Engineer: Which surface does this minibinder cover? Its target is a hemerythrin-like domain-containing protein from Moritella.

Target: MLSLIIKDHKQVEQLLNVLTEQLAELESEQEGVNFTLMGDIVNYLRNYIERYHHPKEDLIYSYYLEHYVEDAAMPNRLASEHQSLNFLSRELSSSLNMIQLDSVMPFDELAAQLKEFVNKQRAHIQYETNVVMPLMAEKFTPDDWCHIEHLWKNGSLQEVQTIAEFNDTYNQLKQLIVQAGFTCEAEEDLCLV

Starting binder: SLEAYVRARPSYTDEERALLIRLIGMTDLAAAREAVADFERRHPFSDKAYRQAEFILLLIEKQ

Co-folded model of the target and the binder:
Amino acid sequence: MLSLIIKDHKQVEQLLNVLTEQLAELESEQEGVNFTLMGDIVNYLRNYIERYHHPKEDLIYSYYLEHYVEDAAMPNRLASEHQSLNFLSRELSSSLNMIQLDSVMPFDELAAQLKEFVNKQRAHIQYETNVVMPLMAEKFTPDDWCHIEHLWKNGSLQEVQTIAEFNDTYNQLKQLIVQAGFTCEAEEDLCLV
Amino acid sequence: SLEAYVRARPSYTDEERALLIRLIGMTDLAAAREAVADFERRHPFSDKAYRQAEFILLLIEKQ
């Protein structure tokens, strides 16, 4: 399961890099801002992160808290950060939709929302890679990983169809990014598990 | 950082900790796998240190 999370993080980081370049154009009031592409990226990140990536990480961390932590009052920082990121991505998606509907939206407000989202999403990935994932790798036995994988598969019986849809959307998005002149590495398709 | 995590773990031997910190700085997966294999030939390898090495190899592979 850690291999799947690392792959997801790499895809997210590539999309965040495109958003970071668009943020620079927006802050300098340049004509190179592609609001349609930004909207497509943010919608993909919101939908993929909220429906697939965060639930998978929440399952893993909840298992750790249940089996390896005796303090029932231990805060779930991972779930709290996921809620904050879900809120930011929804707010950003709403702002981008307003621009596409020709509604008035201050570009400095959009830039502030985008900057906060990108910075917090990167910091969240770093926290997972530097603290959470090495802790899980050290603490969990092979039997723990086997149990977590069965819980994930049993709780996500419709996941196969959802993963195929996300892979198709991500591949279309990569082509749009390359056509817009950004660098996007060739990635393997998202795995079913 | 991951290096700070590894330095703080009291359960690793000095040799194990040195290997893990070396692996964190590597980018070549084949060289990193050889470093793990060479360590296994020369030192006892605790299960916790080995699992952490596997995680670091995963990070190198996905770079």

Analyst: A mostly helical patch: target I6 and K10, together with T129 through K139. Binder helices 1 and 4 meet the nonpolar middle around target P134, with target E138 on a charged edge. The complexes are computer models, so every structure and outcome here is predicted rather than measured.

Engineer: The first trial is Y12A+F55I. Binder Y12, in a loop, grazes target E138, while F55 in helix 4 rests on target M133, P134 and A137. What happens?

Analyst: Computed binding goes down, with no reliable placement of the binder. Isoleucine may cover that patch less well than a ring, though Y12A could also contribute.

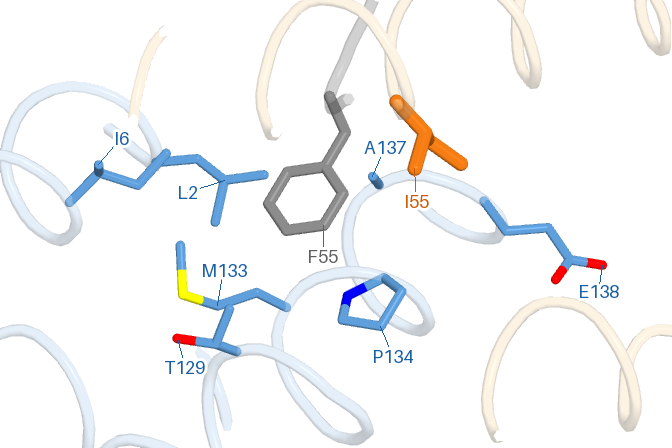
F55I overlaid on the earlier pose, with the old side chain gray, the new one orange, and target residues including M133, P134 and A137 blue. Here and below, any dashes link polar atoms that lie close in one sampled model; the discussion ignores those that don't recur across predictions.

Engineer: And L58P+K62R, in helix 4? L58 brushes target S3 and I6. K62 lies against target I6, and its backbone hydrogen-bonds to target K10.

Analyst: The modelled interaction gets weaker, and the pose is uncertain. Proline probably disturbs the helix, but its effect is not separated from the arginine's.

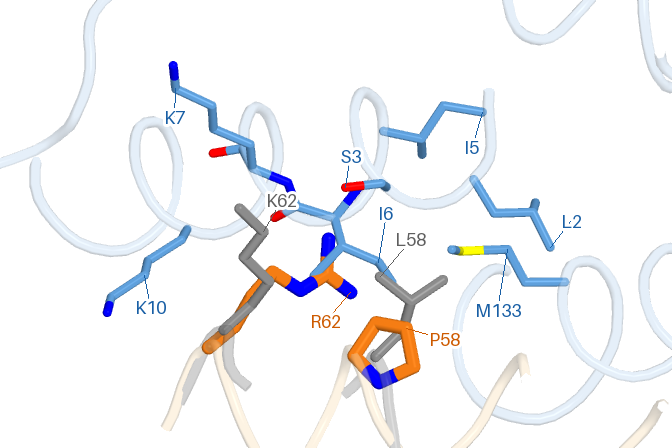
L58P+K62R overlaid on the earlier pose, near target S3, I6 and K10.

Engineer: What about Y5F+F45M? Y5, in helix 1, sits on target P134 and L135 and hydrogen-bonds to E138. Loop residue F45 has no lasting target contact.

Analyst: Computed binding goes up sharply, and this becomes the baseline. F5 keeps the packing without the hydrogen bond. Binder R51 gains a bond to target A137's backbone, and binder F55 reaches target I6. Phenylalanine may suit this nonpolar spot better, although M45, still off the interface, could act indirectly.

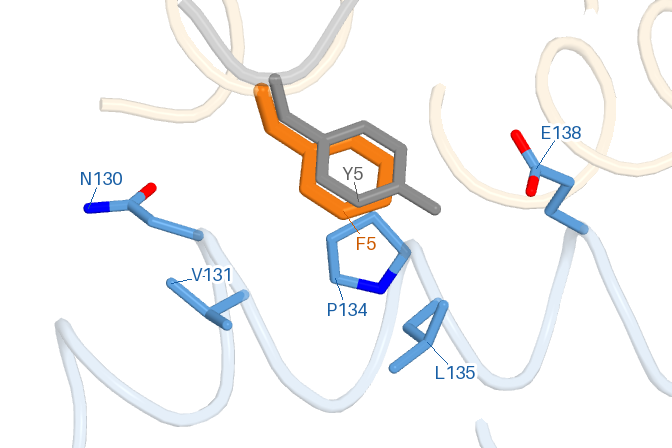
Y5F beside target P134, L135 and E138.

Engineer: Next is Q52F+F55L. Q52, in helix 4, touches target P134 and hydrogen-bonds to its backbone. F55 covers target I6, M133, P134 and A137.

Analyst: It is far inferior by the score, with no dependable pose. Phenylalanine cannot make glutamine's bond, and leucine offers less surface than the ring; either might matter.

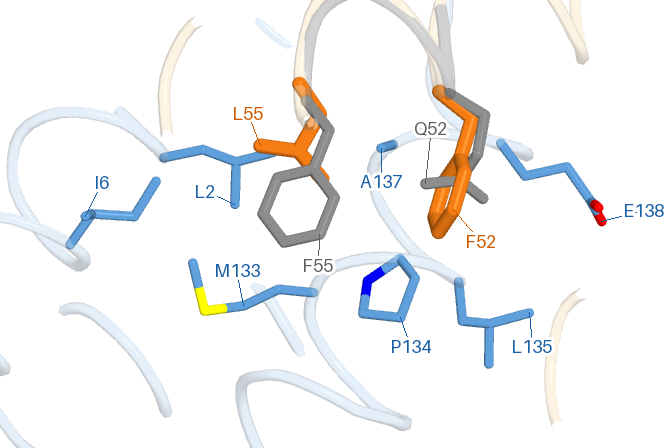
Q52F+F55L overlaid on the earlier pose, near target M133, P134 and A137.

Engineer: How does F5Y+L58E fare? F5 contacts target P134 and L135, and L58 contacts target S3.

Analyst: The modelled interaction gets much weaker, and placement is unclear. The starting design holds a pose with Y5, so I suspect the charge at 58 adds to any cost of restoring tyrosine.

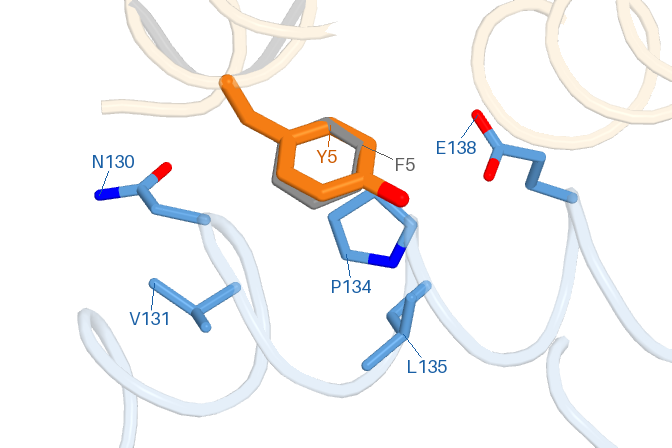
F5Y overlaid on the earlier pose, near target P134, L135 and E138.

Engineer: And S1H+Q52M? S1, at the binder's tip, skims target N130, while Q52 holds target P134.

Analyst: Computed binding goes down. H1 still only skims N130. M52 keeps the packing but loses the hydrogen bond, and binder R51 loses its bond to target A137, although binder Q63's backbone gains one to target K10. Both replacements of Q52 suggest its amide is useful.

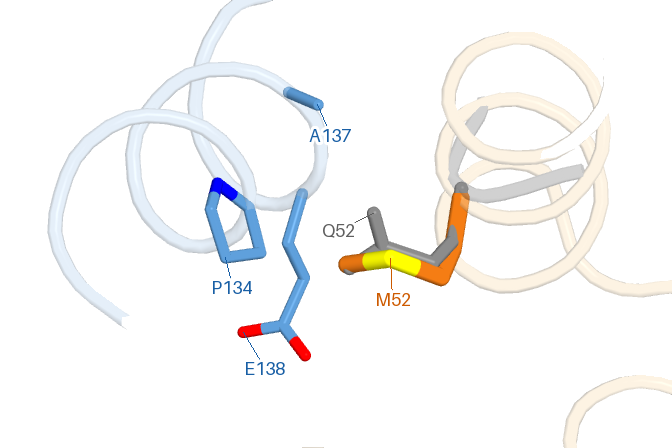
Q52M beside target P134, A137 and E138.

Engineer: What of S1A+R9L? S1 grazes target N130. Loop residue R9 forms a salt bridge with target E138, though it lies near the similarly charged target K139.

Analyst: Computed binding drops steeply, leaving no trustworthy pose. Leucine cannot form the salt bridge, a loss that plausibly outweighs any relief from repulsion.

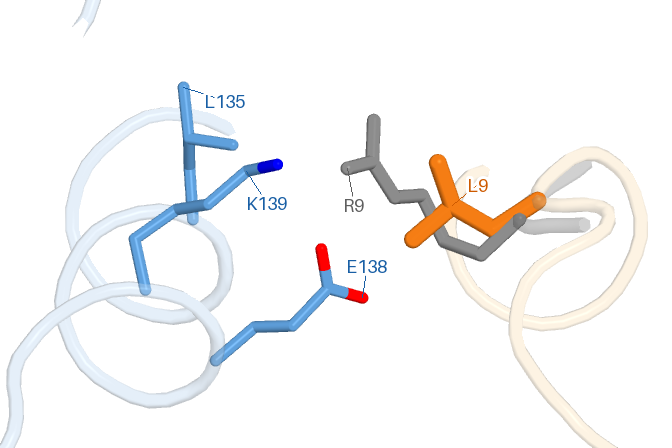
R9L overlaid on the earlier pose, near target L135, E138 and K139.

Engineer: Take S11Q+F55Y. Loop residue S11 just reaches target E138, and F55 lies across target I6, M133, P134 and A137.

Analyst: The modelled interaction gets much stronger, making this the baseline. Q11 hydrogen-bonds to E138. Y55 keeps the ring's contacts and bonds to target T129's backbone, while binder L2 settles against target N130. Either new bond could help by anchoring an edge of the nonpolar patch.

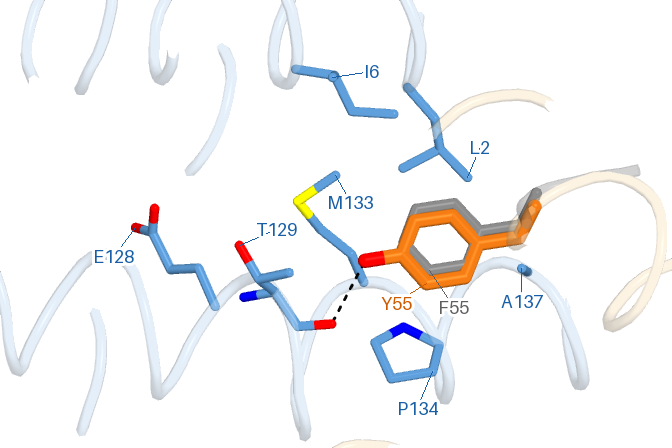
F55Y among target I6, T129, M133, P134 and A137.

Engineer: Then Y55F+K62A? Y55 has that bond to target T129, and K62 leans on target I6.

Analyst: Computed binding is essentially unchanged, so the baseline stays. F55 loses the bond but keeps the packing and adds target L2. A62 only brushes target I6 and K10, and binder L2 loses its packing on target N130. Either the hydroxyl matters little, or the changes offset each other.

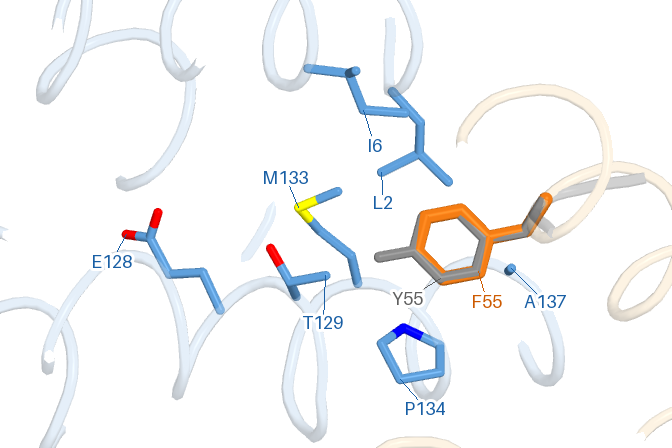
Y55F among target L2, I6, T129, M133 and P134.

Engineer: How about S1L+R51E? S1 skims target N130. R51, in helix 4, hydrogen-bonds to the backbone of target A137, E138 and F140.

Analyst: By the score it is far inferior, and no convincing pose emerges. Glutamate cannot donate hydrogen bonds to backbone carbonyls, and its charge probably suits the end of this target helix poorly.

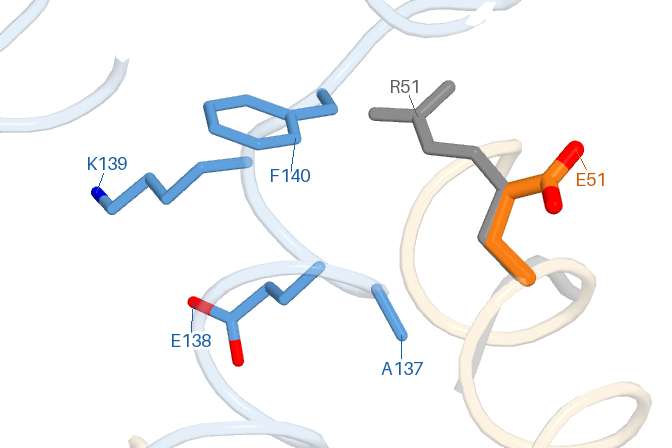
R51E near target A137, E138, K139 and F140.

Engineer: And Y55F+L59Q? Y55 covers the central patch and bonds to target T129. L59, a helical turn along, rests on target I6 and T129.

Analyst: The modelled interaction gets much weaker. The binder moves, putting F55 on target S94, M98 and M105, while Q59 has no stable partner. Since F55 is tolerated in other variants, losing the nonpolar leucine is the likelier cause.

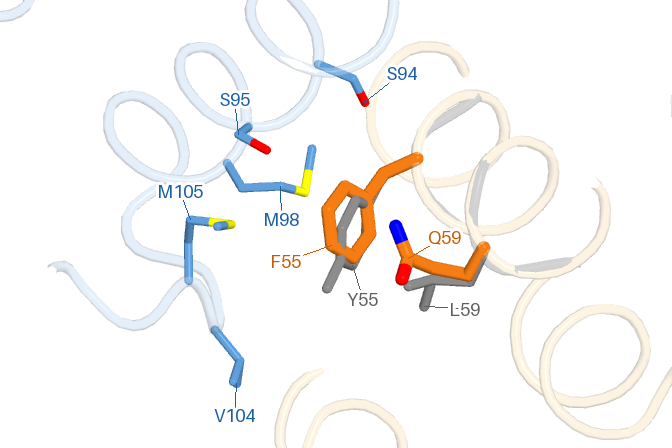
Y55F+L59Q near target S94, M98 and M105, with the old binder overlaid on the new pose.

Engineer: What does S1D+Y55H do? S1 grazes target N130, and Y55 spans target I6, M133, P134 and A137.

Analyst: Computed binding goes far down. The pose shifts here too: D1 brushes target V104, and H55 bonds to target S94 and touches M98. Histidine may be too polar for the original patch, though the aspartate could share responsibility.

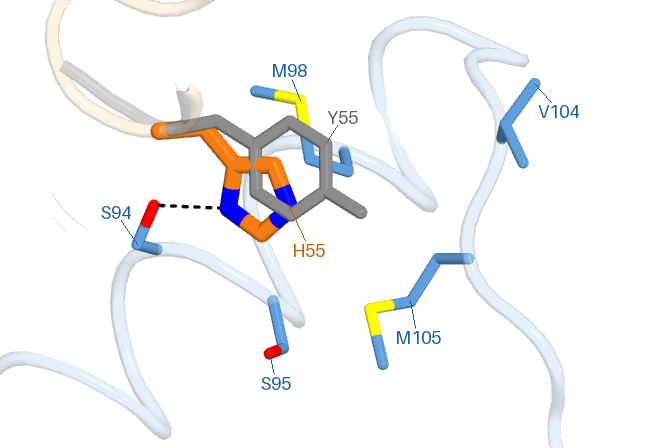
Y55H near target S94 and M98, with the old binder overlaid on the new pose.

Engineer: Consider Y12W+Q63S. In the baseline, Y12 hydrogen-bonds to target E138, and terminal Q63 hardly reaches target K10.

Analyst: This is inferior by the score. W12 lies against E138 without the bond, S63 stays marginal, and binder F5 adds contact with target V131. The carboxylate may prefer a hydroxyl to a larger ring.

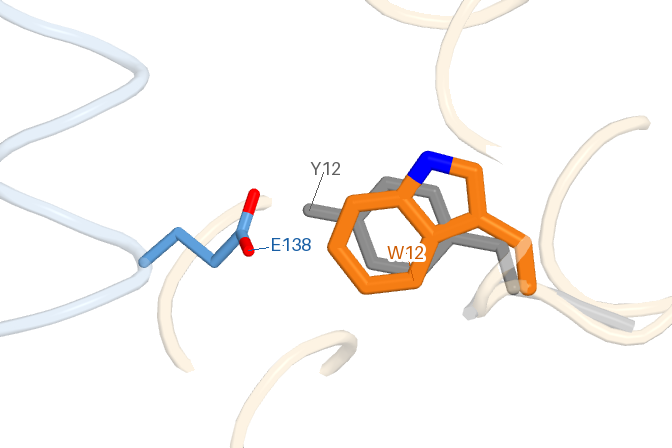
Y12W beside target E138.

Engineer: And R51Q+L58T? R51 holds the backbone of target A137, E138 and F140, while L58 sits on target S3 and I6.

Analyst: The modelled interaction gets weaker. Both new residues keep the same partners, so the contacts do not explain it.

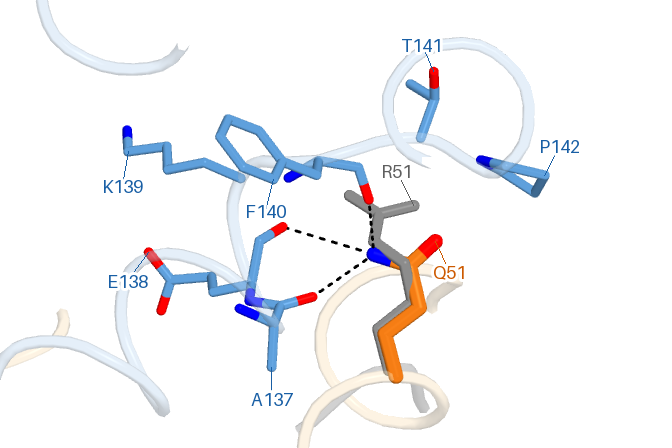
R51Q near target A137, E138 and F140.

Engineer: What about Q11S+K62A? Q11 hydrogen-bonds to target E138, and K62 rests against target I6.

Analyst: Computed binding goes up, and both changes enter the baseline. S11 also bonds to E138, A62's backbone bonds to target K10, and binder Y12 gains packing on E138. Binder L2 loses its backbone bond to target N130. Serine evidently suffices, and removing lysine may ease repulsion near K10, though K62A brings no net gain alongside Y55F.

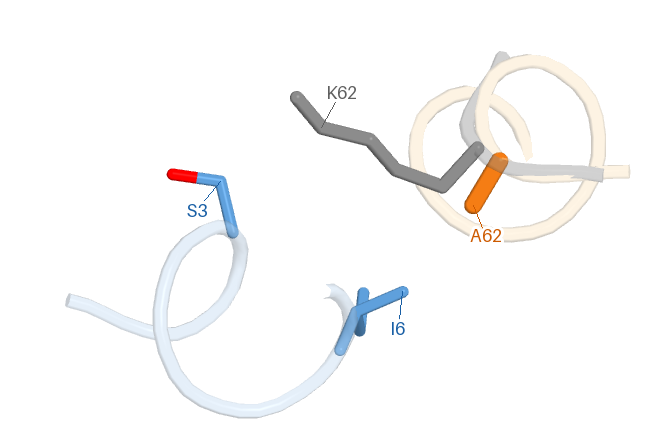
K62A near target S3 and I6.

Engineer: Which design is best overall?

Analyst: That one, carrying Y5F+F45M+F55Y+K62A. It is far superior to the start by the score, with a confidently predicted interface.

Its sequence: SLEAFVRARPSYTDEERALLIRLIGMTDLAAAREAVADFERRHPMSDKAYRQAEYILLLIEAQ

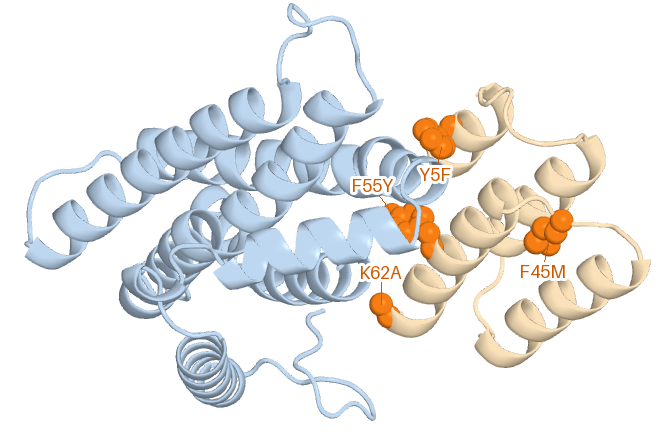
The final complex, with the target pale blue, the binder pale orange, and side chains differing from the start as orange spheres.

Engineer: So what does this target want from a binder?

Analyst: The predictions favor a nonpolar center: binder F5 on target P134 and L135, tyrosine or phenylalanine at 55 over target M133, P134 and A137, and leucines at 58 and 59 against target I6. Around it, they favor hydrogen-bond donors: binder R51 and Q52 for the target's backbone, and binder R9, Y12 and serine or glutamine at 11 for target E138. Alanine is enough at binder 62.

Because the changes come in pairs, single-position preferences are inferences. With that caution, the predictions argue against proline in helix 4, acidic residues at binder 51 or 58, a polar residue at 59, smaller side chains at 55, and nonpolar replacements at 9, 12 or 52.